# Fitting a helical minibinder to the loops of a CR-type domain

How can a helix grip a surface made almost entirely of loops? This site is rich in glycine and small polar residues, which leave backbone exposed, and it mixes positive and negative charges. The target is a CR-type domain-containing protein from Pleosporomycetidae, and the binder has 76 residues.

Target sequence: MPAELCSDCGQTKYNKIRKTSCDKCRGTYRGYYISSTAKTCSGSNCNGGAKKSDPNKDCDECKGTGKKLTRCEQPGCINGNIEYSCLDDFHN

Starting binder: NSELSAAEFADFVRIIERLIQRRAARGANPRELERIRQSLAQIQRDYRALYPNVSPEQKREFLNRLQDLIRRLFEQ

The binder meets the site with helices 1 and 3. Each candidate is made from, and compared with, the parent sequence, meaning the best design so far. All structures and outcomes here are computed predictions about the interface, with nothing measured.

## N64Y

Is binding lost with N64Y? No, it is predicted to hold. The helix 3 asparagine rests against target R26, and tyrosine does the same, while binder F12 loses touch with target S36. The ring seems to fit without offering anything extra, so the parent sequence stands.

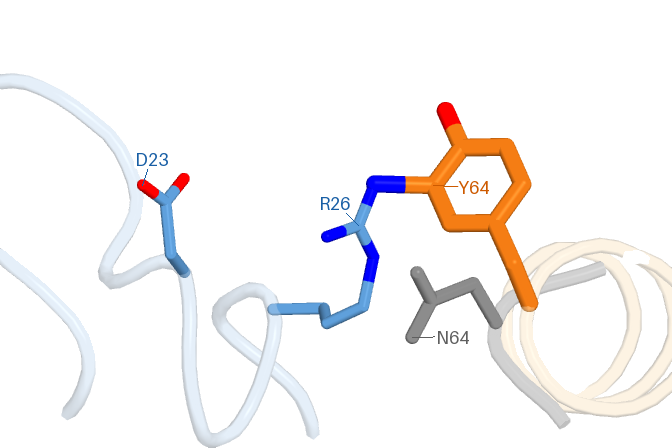
N64Y beside target D23 and R26, with the old side chain gray, the new one orange and target residues blue. Only one of the repeated predictions is pictured each time, with dashes for its possible hydrogen bonds; the text follows the consensus of the predictions, so the two can differ.

## E8Q and L19N

Should I worry about E8Q with L19N? Yes, binding is predicted to worsen. In helix 1, E8 lies against target S36 and L19 covers target G64. The candidate has no reliable docked structure. Polar asparagine may be a poor cover for glycine backbone, but the swaps cannot be judged separately. Neither is kept.

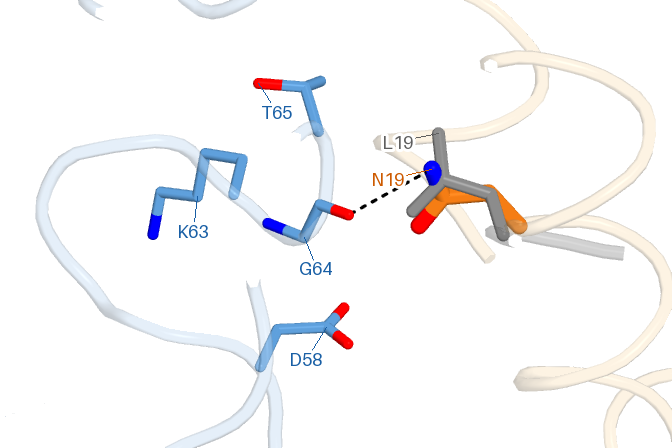
L19N near target D58, K63, G64 and T65.

## F12L and D68F

Is the F12L, D68F candidate likely to gain or lose affinity? Neither: predicted affinity holds. F12 gives up its packing on target I34 and S36, D68 gives up its salt bridge to target R26, and neither replacement makes steady contact. Binder E8, I15 and Q67 also lose contacts. Perhaps in compensation, binder N64 hydrogen-bonds to target R26 and binder I70 reaches target T28. The parent sequence stays.

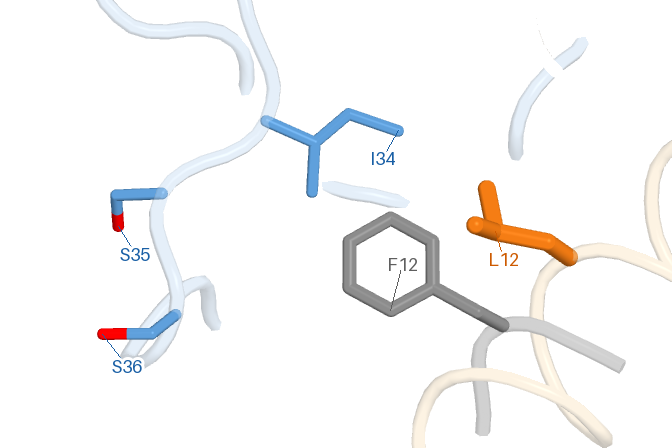
F12L beside target I34, S35 and S36.

## R22K

Does R22K cost binding? Yes, the predicted decline is large. This helix 1 arginine packs on target A50, forms a salt bridge with D58 and hydrogen-bonds to the G64 backbone. With lysine, the binder cannot be placed with confidence. Charge alone seems insufficient, probably because arginine's broad guanidinium group can serve several partners at once. The swap is dropped.

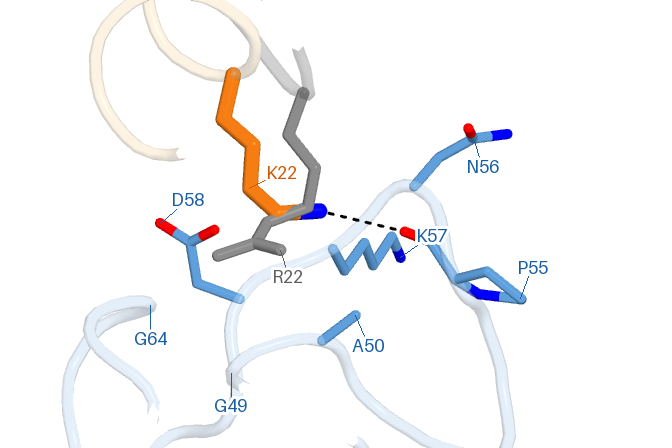
R22K among target A50, D58, G64 and neighbouring loop residues.

## L19I and R22I

Might L19I with R22I wreck binding? Yes, it is predicted to weaken greatly, and no dependable complex emerges. Isoleucine at 22 cannot form arginine's bonds to target D58 and G64, while at 19 it changes the shape covering G64. Losing arginine could be explanation enough, given R22K, though L19I may contribute. Both are discarded.

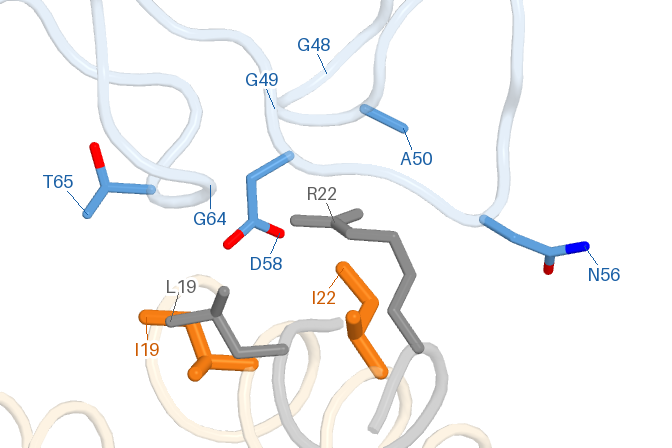
R22I and L19I near target A50, D58, G64 and T65.

## I15S

Which way does affinity move with I15S? It is expected to stay about level. The helix 1 isoleucine packs on target T65 and K67, whereas serine only grazes them, along with G48 and G66. Small shifts may make up the difference: binder S2 and L63 engage target S36 as E8 and F12 leave it, and F12 reaches target K67. The parent sequence keeps isoleucine.

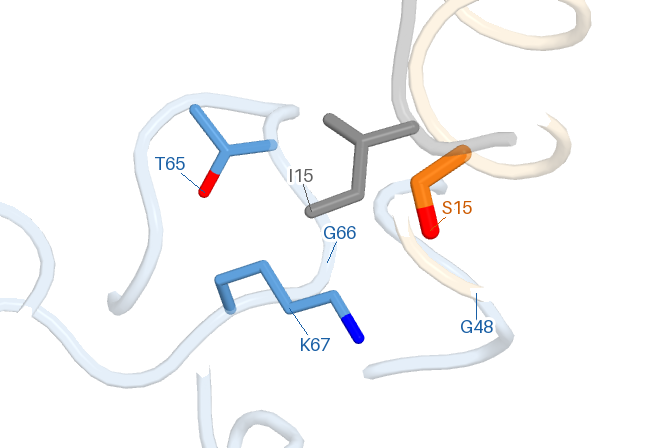
I15S near target G48, T65, G66 and K67.

## R23H and R71E

Is binding lost with R23H and R71E? Yes, a steep decline is predicted. R23 in helix 1 pairs with target D58, and R71 in helix 3 lies on target T28. The candidate's placement is uncertain. Glutamate at 71 could clash electrostatically with the nearby backbone oxygens, but neither swap is isolated, and neither is kept.

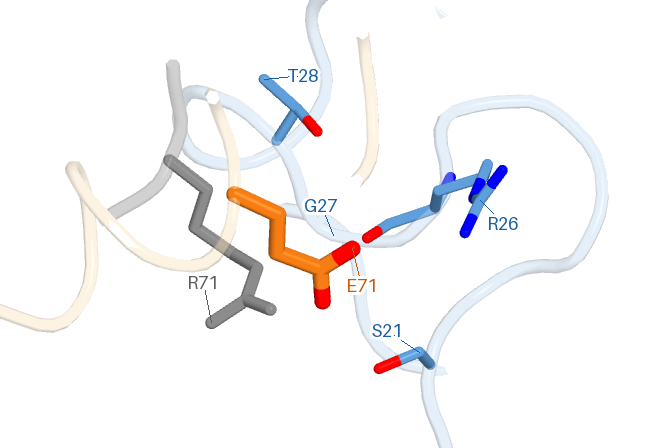
R71E near target S21, R26, G27 and T28.

## F74M

Is F74M cause for concern? No, it seems to leave predicted binding alone. Phenylalanine near the end of helix 3 packs on target Y29. Methionine keeps that contact and reaches target K63, while binder F12 slips off target S36. A flexible hydrophobic chain apparently serves as well as a ring. The parent sequence is unchanged.

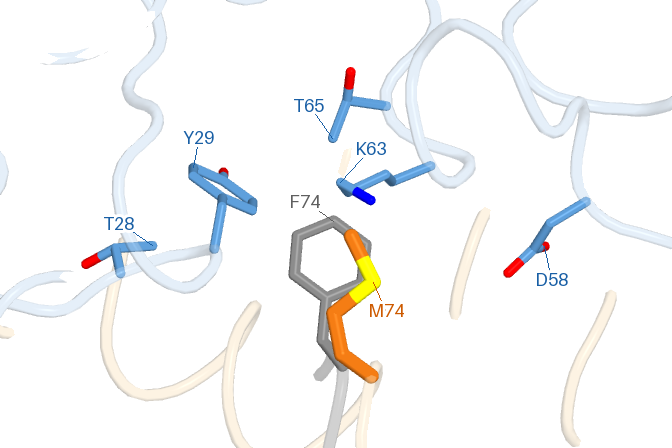
F74M near target T28, Y29, K63 and T65.

## R22Q

Is R22Q likely to raise or lower affinity? It is predicted to lower it. Arginine's contacts with target A50, D58 and G64 give way to an uncertain docking. Glutamine can donate hydrogen bonds but is shorter and uncharged. Together with the lysine result, this suggests that the spot needs arginine's combination of reach, shape and charge, so R22 stays.

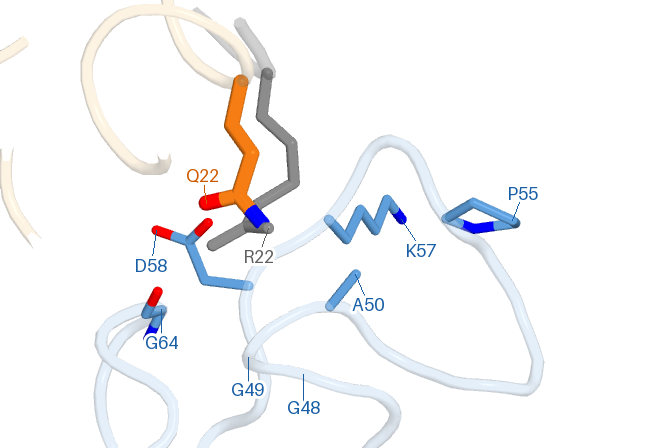
R22Q near target A50, D58 and G64.

## R18Y and N64Q

Does binding suffer with R18Y and N64Q? Yes, it is predicted to decline. R18 in helix 1 only brushes target G48, and N64 rests on target R26. No trustworthy arrangement appears for the candidate. Position 64 tolerates tyrosine, which casts some suspicion on R18Y, but these light contacts do not explain the loss. Both swaps are set aside.

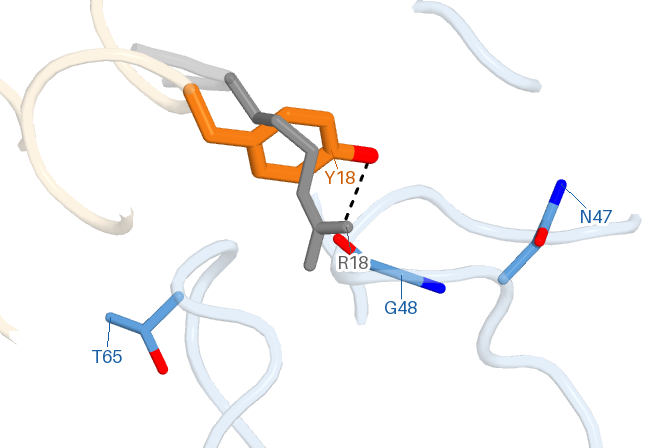
R18Y near target N47, G48 and T65.

## E8A and I20L

Should I worry about E8A with I20L? No, the pair should enhance predicted binding. Alanine packs on target S36 just as glutamate does, and position 20, also in helix 1, has no steady target contact with either side chain. The contacts leave the gain unexplained, although both new residues generally favor helices. The credit cannot be divided, and this candidate becomes the parent sequence.

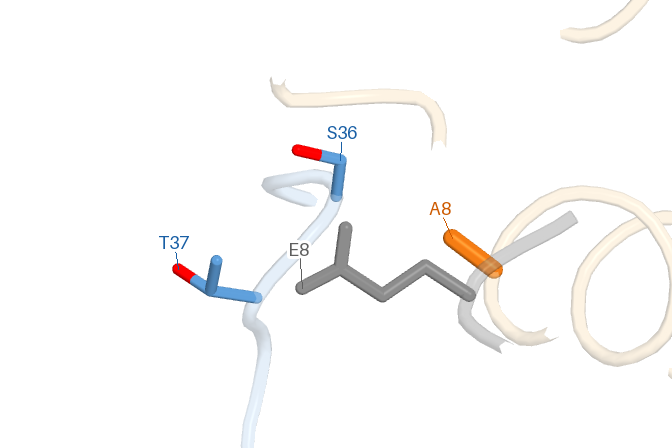
E8A beside target S36 and T37.

## F74L

Does F74L gain or lose affinity? Probably neither, according to the prediction. In the new parent sequence, F74 touches target Y29 and K63, while leucine touches T28 and Y29. As with methionine, hydrophobic contact with Y29 persists and seems to be enough. The swap is not adopted.

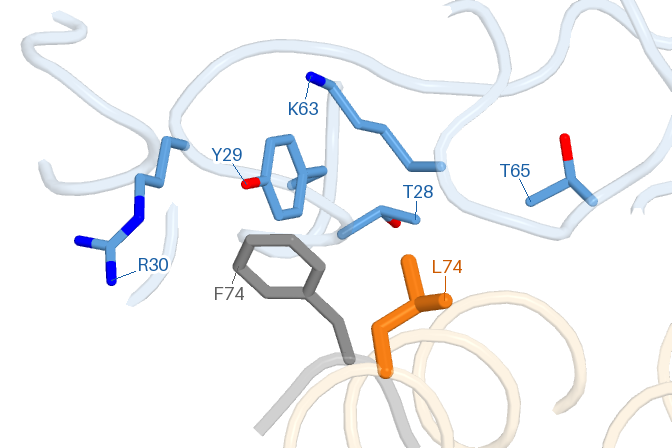
F74L near target T28, Y29 and K63.

## A8E and D68E

Is binding lost with A8E and D68E? Yes, it is modelled as weaker. The restored glutamate at 8 still touches target S36, but the longer acid at 68 loses the salt bridge to target R26, and binder I15 leaves target I34. Either swap could be responsible, especially as the earlier F12L, D68F candidate holds level without that bridge. The parent sequence stays.

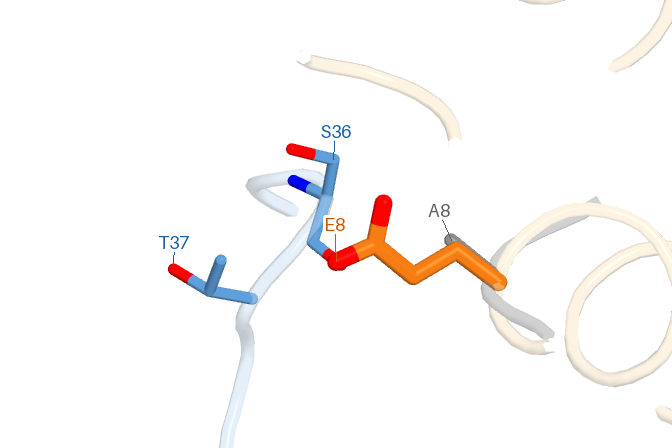
A8E beside target S36 and T37.

## E3A and L19V

Could E3A with L19V harm binding? Yes, it is predicted to worsen. Position 3, in the binder's opening loop, hydrogen-bonds to target S36 through its backbone, and alanine preserves that bond. Valine at 19, however, scarcely reaches target G64, which leucine covers. The shorter side chain is the likelier cause, though it is not tested alone. Neither swap is carried forward.

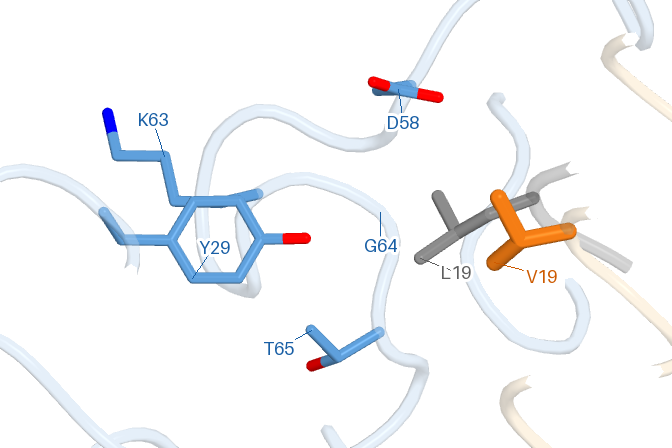
L19V near target K63, G64 and T65.

## I15Q

What is I15Q likely to do to affinity? A large loss is predicted. Isoleucine here packs on target I34, T65 and K67, and with glutamine the binder finds no convincing position. Polarity alone is a poor explanation, since serine is tolerated in the earlier parent sequence. A longer polar side chain may be harder to accommodate in this space. I15 stays.

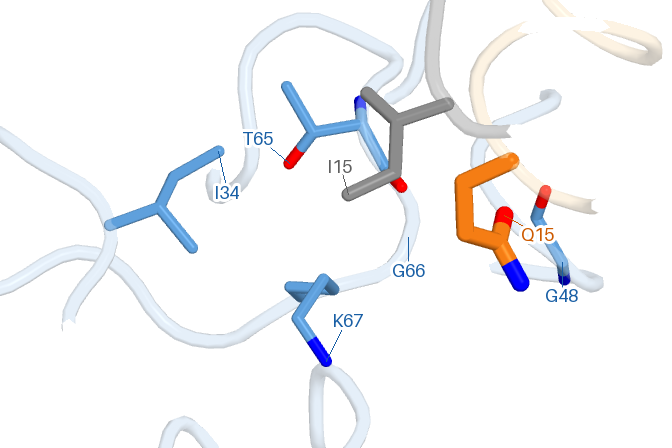
I15Q near target I34, T65 and K67.

## R14Q

Is binding lost with R14Q? No, it is predicted to improve. Neither arginine nor glutamine at this helix 1 position touches the target steadily, so contacts offer no explanation. Removing a positive charge might ease repulsion within the arginine-rich helix or from the target's lysines. This candidate becomes the parent sequence.

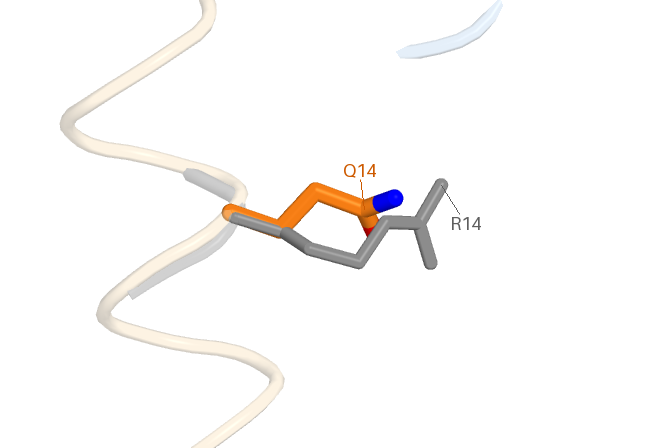
R14Q, with no target residue close enough to be drawn.

## R23L

Should I be nervous about R23L? No, binding is expected to strengthen. Leucine gives up the salt bridge to target D58 and makes no steady contact itself. However, the binder's own R26, a helical turn further on, now pairs with D58 and hydrogen-bonds to the target N56 backbone. Binder L63 gains target S36, while binder R22 lets go of target G49 and N56.

Removing R23 may free a better-placed arginine to reach D58. It also shows that arginine is dispensable at 23, which points tentatively to R71E in the earlier paired loss. R23L joins the parent sequence.

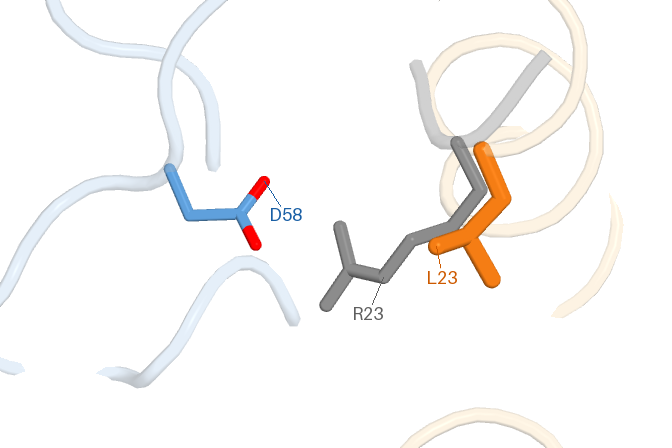
R23L near target D58.

## D68K

Is D68K likely to gain or lose affinity? It is predicted to lose a great deal. Aspartate's salt bridge to target R26 disappears, and lysine makes no steady contact. Binder L63 leaves target S36 and binder Q67 leaves T28, although binder R22 adds packing on G49 and G64 and binder N64 hydrogen-bonds to target R26.

Because the D68F candidate holds level without the bridge, the likelier problem is placing a positive charge beside the target's arginine. The swap is dropped.

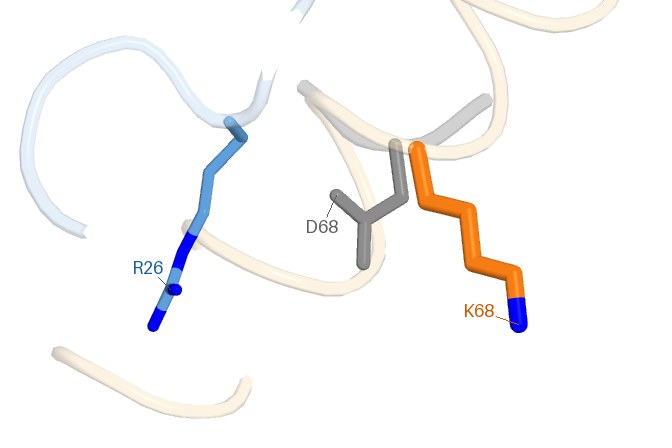
D68K beside target R26.

## The resulting design

Which design comes out best? It carries E8A, R14Q, I20L and R23L. Its predicted binding is far better than that of the start, and its interface is modelled with confidence.

Final binder: NSELSAAAFADFVQIIERLLQRLAARGANPRELERIRQSLAQIQRDYRALYPNVSPEQKREFLNRLQDLIRRLFEQ

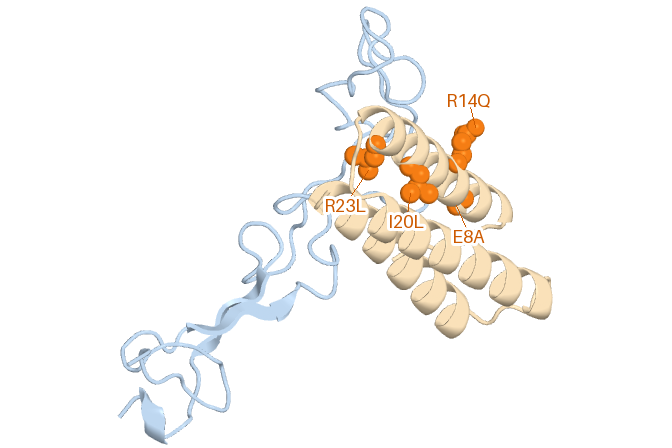
The whole final complex, with the target pale blue, the binder pale orange and side chains that differ from the start as orange spheres.

## What does this target want from a binder?

On helix 1, the predictions favor arginine at 22, tying together target A50, D58 and the G64 backbone. Binder R26 supports it at D58 when position 23 is leucine. Leucine at 19 covers target G64, and every candidate replacing it fares worse, though always with a second swap. Isoleucine suits position 15, against target I34, T65 and K67. Binder D11 pairs with target K67, while A8 and F12 lie on target S36.

On helix 3, the predictions favor aspartate at 68, facing target R26, and a hydrophobic side chain at 74 against target Y29, where phenylalanine, methionine and leucine all serve. Between them, binder Q67, I70 and R71 pack around target T28, with Q67 and R71 also hydrogen-bonding to the target's backbone.

The predictions argue against replacing R22, even with lysine, and against glutamine at 15, lysine at 68 and possibly glutamate at 71. They also reward attention to positions without steady target contact, since the favored Q14 and L23 both lack one.